Client: The target is immunity protein Imm3 from Bacillales.

Target sequence: MLSSYEELNQYIVEDFDEFLNEGLSISQVTEKLLVEYWRGIVNSKVEKLVIYLKIALLSIERDYLREDIKTEMINMINELESLPIKDELGSEITEQILLDIEKFKNKSEDINGLSK

Starting antibody Fv: VH: EVQLVQSGAEVKKPGSSVKVSCKASGRSRSVRSLHWVRQAPGQGLEWIGEIFTMNGKTNYNQKFKDRATLTVDKSTSTAYMELSSLRSEDTAVYYCARLVYDNFNNPYFDIWGQGTLVTVSS VL: DIQMTQSPSSVSASVGDRVTITCKASQGIGNNLAWYQQKPGKSPKLLIYAGNKLHSGVPSRFSDSGSGTDFTLTISSLQPEDFATYFCQQDVNFRITFGGGTKVEIK

Structure prediction before any mutation:
Amino acid sequence: MLSSYEELNQYIVEDFDEFLNEGLSISQVTEKLLVEYWRGIVNSKVEKLVIYLKIALLSIERDYLREDIKTEMINMINELESLPIKDELGSEITEQILLDIEKFKNKSEDINGLSK
Amino acid sequence: EVQLVQSGAEVKKPGSSVKVSCKASGRSRSVRSLHWVRQAPGQGLEWIGEIFTMNGKTNYNQKFKDRATLTVDKSTSTAYMELSSLRSEDTAVYYCARLVYDNFNNPYFDIWGQGTLVTVSS
Amino acid sequence: DIQMTQSPSSVSASVGDRVTITCKASQGIGNNLAWYQQKPGKSPKLLIYAGNKLHSGVPSRFSDSGSGTDFTLTISSLQPEDFATYFCQQDVNFRITFGGGTKVEIK
Repeated sequence: MLSSYEELNQYIVEDFDEFLNEGLSISQVTEKLLVEYWRGIVNSKVEKLVIYLKIALLSIERDYLREDIKTEMINMINELESLPIKDELGSEITEQILLDIEKFKNKSEDINGLSK
Repeated sequence: EVQLVQSGAEVKKPGSSVKVSCKASGRSRSVRSLHWVRQAPGQGLEWIGEIFTMNGKTNYNQKFKDRATLTVDKSTSTAYMELSSLRSEDTAVYYCARLVYDNFNNPYFDIWGQGTLVTVSS
Repeated sequence: DIQMTQSPSSVSASVGDRVTITCKASQGIGNNLAWYQQKPGKSPKLLIYAGNKLHSGVPSRFSDSGSGTDFTLTISSLQPEDFATYFCQQDVNFRITFGGGTKVEIK
């Protein structure tokens, strides 16, 4: 079992839910999390991928996806093979991340978007 | 509500190490960026480094990077600062502090631990 | 590193006086400035963040003005509990620096 990736994901889930419970919209929650995790995002492309992917999937679960998040995910996916995911996280975690990326790809096409 | 509670004062000999703890109580999950700052007697504040509690990633002041080690234990909501190769000029009060951001990404320390006096003398 | 220069290093004042403390950054920091109060033997306590926002529970006699490189903390009518040391702080570049401090003491 991939405990370190699962722990990171659960950490993000708990923060996401906490800010929603404070009355923030999904867009406001997303903004708050990007601010709170900014040090990791600017210092590691792999960490940026993990954080953005989880925020995107949590948003999609609630039938919402901010366009800036979608755009940045597409950009990272287009450069995916240049990211040192396996070197930083190992083969098992890399496989789980790839599965979650496929989930994003499939689900993001189904979002009619609150922006419409 | 969050409180940061630090370990007690320490007296150390030159060349030894000290490990100061900082336990978050209450809404400990809100401590996402934890920093260590020291204050030598009669002097100002000096930033040592930070630890991001989500993944344990660290960012050190270059002055300390070879001697300071920041860690977290998520299961106990406790952070640690270890400083090695102690010298008399390391005598200071050591603080942990929570960094938060406003909606425009302006950071500030809203909660501080009570401080831990570390005295280095032979 | 961004250097934070505070002045004066100390000021003697009486209760009721208006006190001003300046903080100058060696390069632009936008509104990324916080002010802290520290009493002897105590940890610092946040007063003002984001260059002008008063922290919850801080009296309205505290204010800040300025942006970019030059900031001024003002205590409009000094009270007995305001005798303390004050520090400014920035973190625009992930390398936190503090001003040298300003001690406000009884005249």

Consultant: Every structure and binding effect here, however plausible, is a computed prediction and not a measurement.

Client: Numbering each chain sequentially, with H: and L: for the binder's heavy and light chains, what does isoleucine in place of H:Phe52 do?

Consultant: It is predicted to boost binding, and this mutant becomes the running best. In CDR-H2, phenylalanine rests against target Tyr37, whereas the smaller, branched isoleucine lies against target Arg39 and may fit there better. Other contacts rearrange too, with H:Arg27 and H:Arg29 gaining salt bridges to target Asp15 and Glu18, respectively.

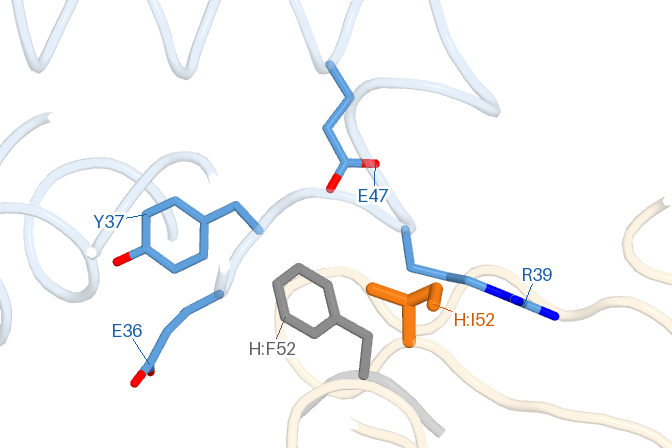
Isoleucine (orange) in place of H:Phe52 (gray), with target Glu36, Tyr37, Arg39 and Glu47 (blue). Dashes in these pictures mark polar contacts in a single prediction; some don't hold up in repeat predictions, and the text doesn't count them.

Client: And asparagine in place of H:His35?

Consultant: That mutant is a poorer predicted binder. The CDR-H1 histidine only grazes target Arg39, and with asparagine the model cannot place the binder reliably. So slight a contact does not explain the loss.

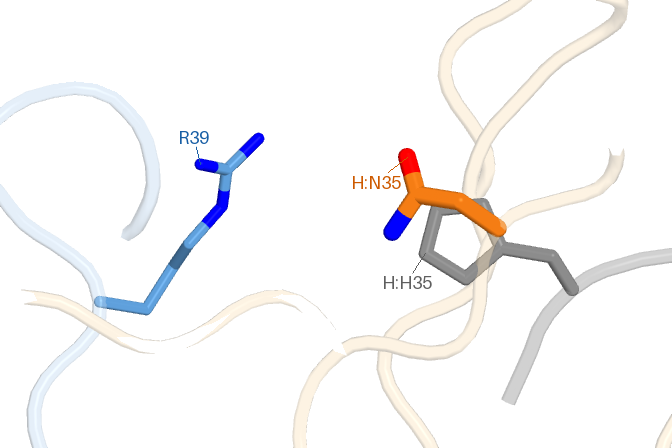
Asparagine in place of H:His35, with target Arg39.

Client: What about tyrosine in place of H:Arg27, phenylalanine in place of H:Met54 and lysine in place of H:Tyr101, together?

Consultant: They bring a large predicted loss, with no dependable pose. In the running best, H:Arg27 pairs with target Asp15 and Glu18, H:Met54 nestles against target Leu8, Tyr11 and Tyr37, and H:Tyr101 meets target Trp38 and Arg39. Losing a charge, a flexible side chain or an aromatic ring could each matter, so no single edit takes the blame.

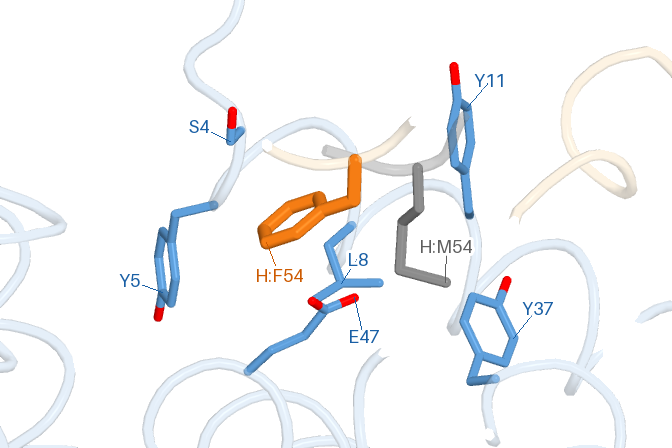
Phenylalanine in place of H:Met54, with target residues including Leu8, Tyr11 and Tyr37.

Client: How does alanine in place of H:Pro107 fare?

Consultant: By the model, it is far less likely to bind, and no clear binding mode emerges. The proline makes no consistent contact with the target, so contacts offer no explanation. Its rigid ring may help hold CDR-H3 in shape.

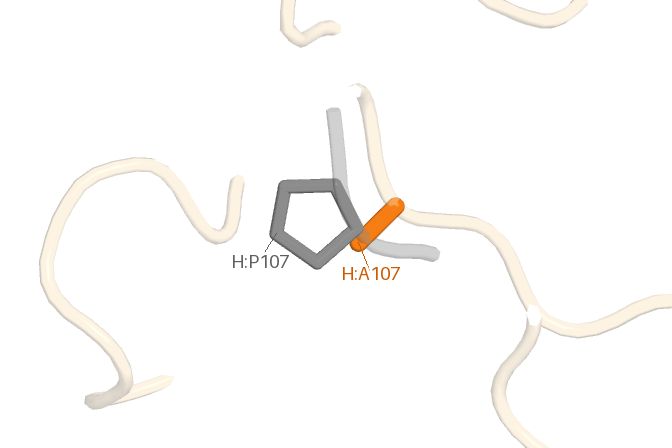
Alanine in place of H:Pro107, with no target residue near enough to show.

Client: What happens with glutamine in place of H:Tyr101?

Consultant: It is predicted to diminish binding. This CDR-H3 tyrosine lies against target Trp38 and Arg39 and hydrogen-bonds to the latter, while the mutant's pose is uncertain. Glutamine can also form hydrogen bonds, but probably cannot replace the broad face of the ring.

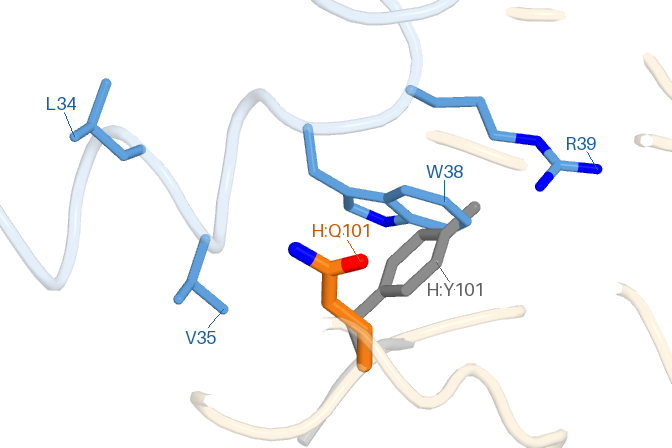
Glutamine in place of H:Tyr101, with target Leu34, Val35, Trp38 and Arg39.

Client: And histidine in place of H:Asn55?

Consultant: That is a predicted loss. The CDR-H2 asparagine hydrogen-bonds to target Glu47, whereas histidine merely brushes target Tyr37. The binder shifts, and although H:Lys57 picks up a salt bridge to target Glu47, H:Arg27 loses its bridge to target Asp15, and H:Tyr101 and H:Asn105 leave target Trp38. The bulkier ring seems a poor substitute for the compact amide.

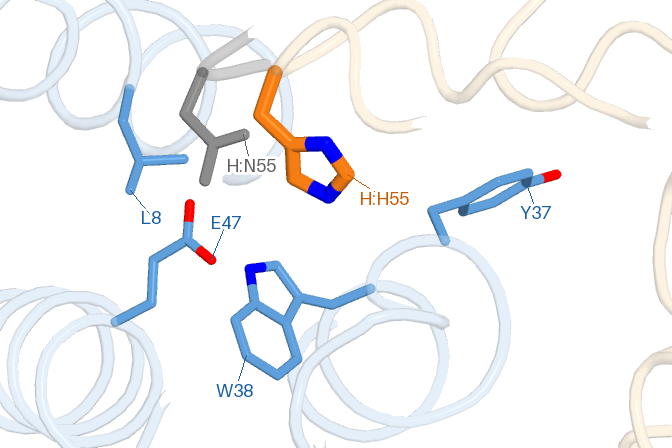
Histidine in place of H:Asn55, with target Leu8, Tyr37, Trp38 and Glu47.

Client: What comes of combining lysine in place of H:Arg27, glycine in place of H:Glu50 and aspartate in place of L:Phe94?

Consultant: The result is a much poorer predicted binder, with no settled placement. Glycine cannot form H:Glu50's salt bridge to target Arg39, and aspartate removes a CDR-L3 ring that sits against target Arg39 and Val42. Lysine keeps the positive charge but may span target Asp15 and Glu18 less well than arginine. These effects cannot be separated here.

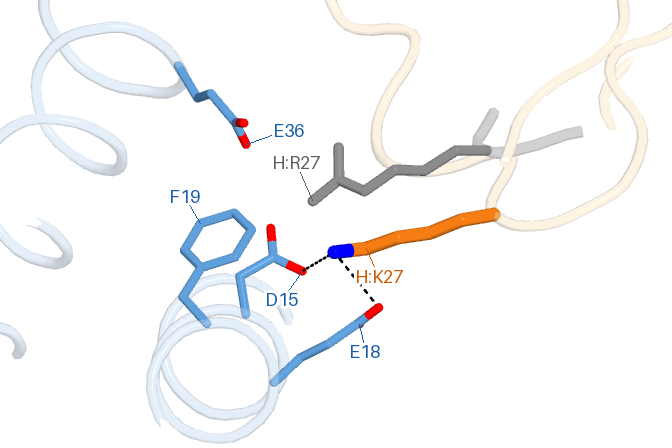
Lysine in place of H:Arg27, with target Asp15, Glu18, Phe19 and Glu36.

Client: How about arginine in place of H:Tyr101?

Consultant: The model finds it less likely to bind and gives no trustworthy pose. Like glutamine, arginine lacks the ring that meets target Trp38 and Arg39, which may be the shared cause. It could also be repelled by the target's arginine.

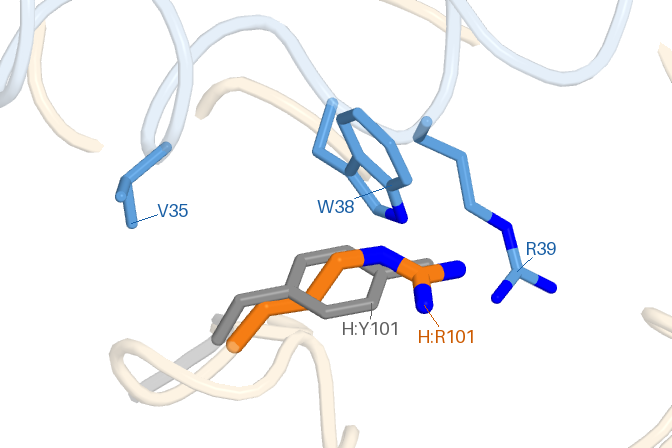
Arginine in place of H:Tyr101, overlaid on the earlier design's pose, with target Val35, Trp38 and Arg39.

Client: What about glutamate in place of H:Arg32, phenylalanine in place of H:Asn105 and tyrosine in place of L:Phe94, together?

Consultant: They give a predicted gain, and all three pass into the running best. In CDR-H3, asparagine touches only target Trp38, while phenylalanine spreads across target Glu31, Leu34, Val35 and Trp38, a largely hydrophobic helical patch that should suit a ring. L:Tyr94 keeps the contact with target Val42 but not that with Arg39.

In CDR-H1, H:Glu32 gives up arginine's salt bridges to target Asp15 and Glu36. It lies against target Tyr37 and Arg39 and hydrogen-bonds to the backbone of target Gly40, but sits near the like charge of target Glu47. This mutant alone cannot show which edit helps.

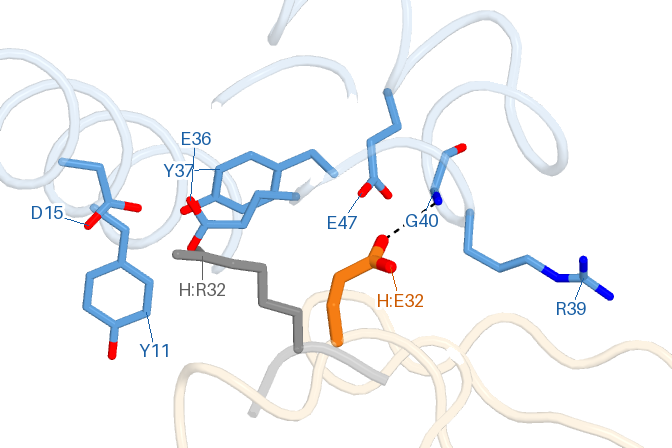
Glutamate in place of H:Arg32, with target residues including Asp15, Glu36, Tyr37, Arg39, Gly40 and Glu47.

Client: And arginine in place of H:Glu32, reversing just that edit?

Consultant: This is a better predicted binder and the new running best. Arginine restores the salt bridges to target Asp15 and Glu36 and hydrogen-bonds to target Tyr37, and the like charge near target Glu47 is gone. A positive side chain appears to suit this acidic surface. The previous gain therefore seems to come from H:Phe105, L:Tyr94 or both.

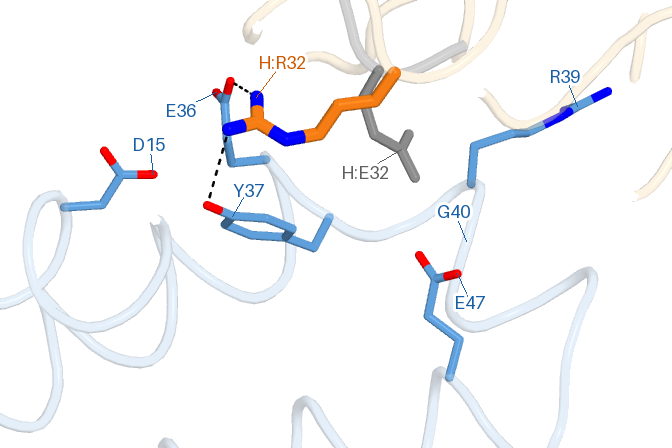
Arginine in place of H:Glu32, with target Asp15, Glu36, Tyr37, Arg39, Gly40 and Glu47.

Client: What does glutamine in place of H:Tyr101 do in this background?

Consultant: It is predicted to diminish binding sharply, leaving the pose unresolved. Tyrosine still lies against target Trp38 and Arg39 in the running best and hydrogen-bonds to the latter. Although H:Phe105 also reaches target Trp38, it apparently cannot compensate.

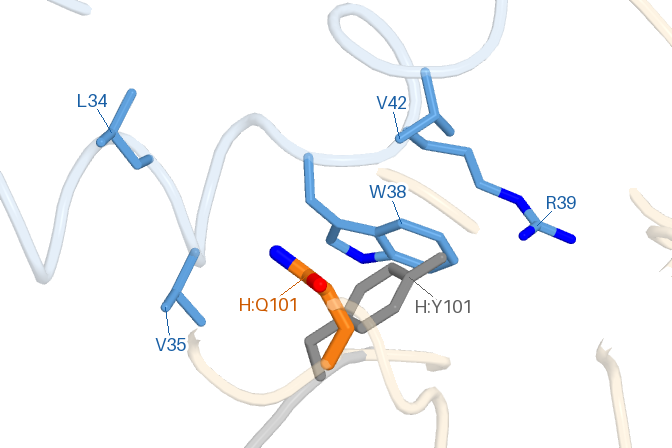
Glutamine in place of H:Tyr101, with target Leu34, Val35, Trp38, Arg39 and Val42.

Client: How does aspartate in place of H:Glu50 fare?

Consultant: The predicted loss is large. Either acid at this CDR-H2 position forms a salt bridge with target Arg39, so the contacts do not account for it. Aspartate is one methylene shorter and may make the pair with poorer geometry.

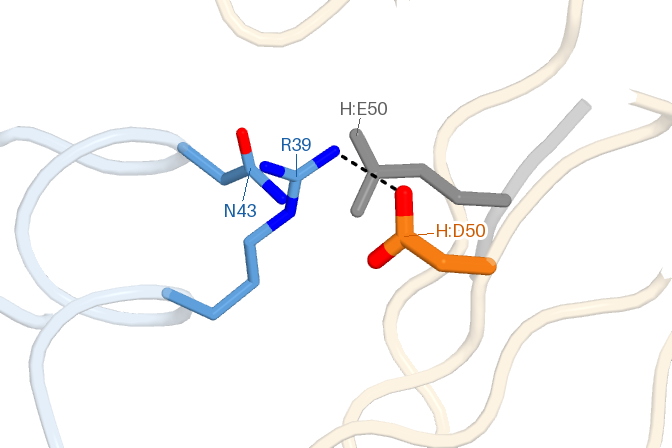
Aspartate in place of H:Glu50, with target Arg39 and Asn43.

Client: And histidine in place of H:Arg27?

Consultant: That mutant is far less likely to bind, by the model. The CDR-H1 arginine's salt bridges to target Asp15 and Glu18 give way to a hydrogen bond with the latter. The binder moves, so H:Arg32 gains a bridge to target Glu18 but loses its hydrogen bond to target Tyr37, and H:Met54 loses its backbone bond to target Ser4. Histidine, shorter and mostly neutral, probably serves these acids poorly.

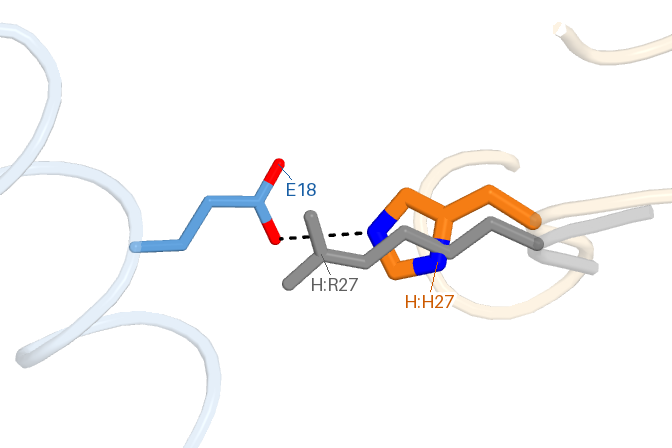
Histidine in place of H:Arg27, with the old binder overlaid on the new pose and target Glu18 shown.

Client: What about leucine in place of H:Glu50?

Consultant: It makes a much poorer predicted binder, which the model cannot position with confidence. Leucine has no charge to pair with target Arg39. Taken with aspartate, this suggests that both glutamate's charge and its reach matter.

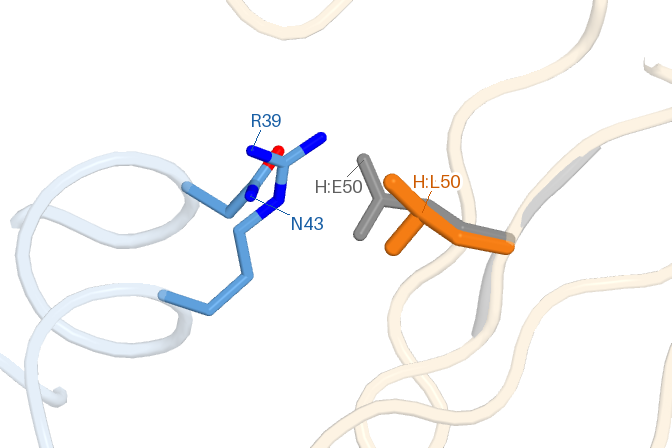
Leucine in place of H:Glu50, overlaid on the earlier design's pose, with target Arg39 and Asn43.

Client: Which design is best overall?

Consultant: The one with isoleucine in place of H:Phe52, phenylalanine in place of H:Asn105 and tyrosine in place of L:Phe94, with H:Arg32 restored. It is a far better predicted binder than the start, and its interface is modelled with moderate confidence.

Its sequence: VH: EVQLVQSGAEVKKPGSSVKVSCKASGRSRSVRSLHWVRQAPGQGLEWIGEIITMNGKTNYNQKFKDRATLTVDKSTSTAYMELSSLRSEDTAVYYCARLVYDNFFNPYFDIWGQGTLVTVSS VL: DIQMTQSPSSVSASVGDRVTITCKASQGIGNNLAWYQQKPGKSPKLLIYAGNKLHSGVPSRFSDSGSGTDFTLTISSLQPEDFATYFCQQDVNYRITFGGGTKVEIK

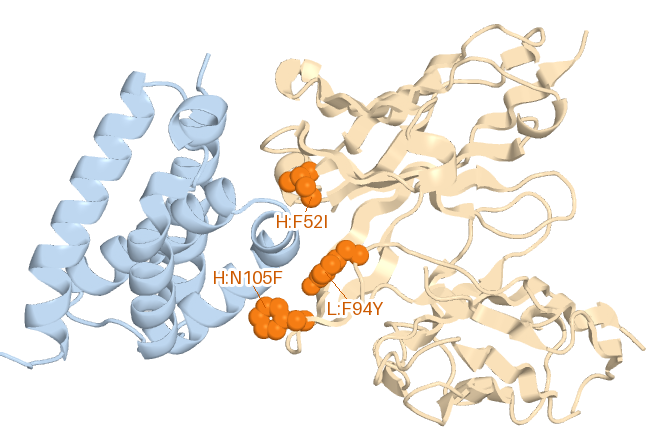
The whole final complex, with the target pale blue, the binder pale orange and the side chains that differ from the start as orange spheres.

Client: So what does this target want from a binder?

Consultant: The predictions favor long, positive side chains, H:Arg27 and H:Arg32, facing the target's acidic Asp15, Glu18 and Glu36. Around target Arg39 they favor the full-length acid H:Glu50, the branched H:Ile52 and the aromatic H:Tyr101, with L:Asp91 adding a salt bridge that no mutant tests. They also favor H:Phe105 and L:Tyr94, judged only as a pair, on the target's hydrophobic Leu34, Val35, Trp38 and Val42, and the small amide H:Asn55 beside target Glu47.

They argue against losing the charge on those arginines, shortening or neutralizing H:Glu50, and removing the ring of H:Tyr101. They also favor keeping H:His35 and H:Pro107, even though these make little or no contact with the target.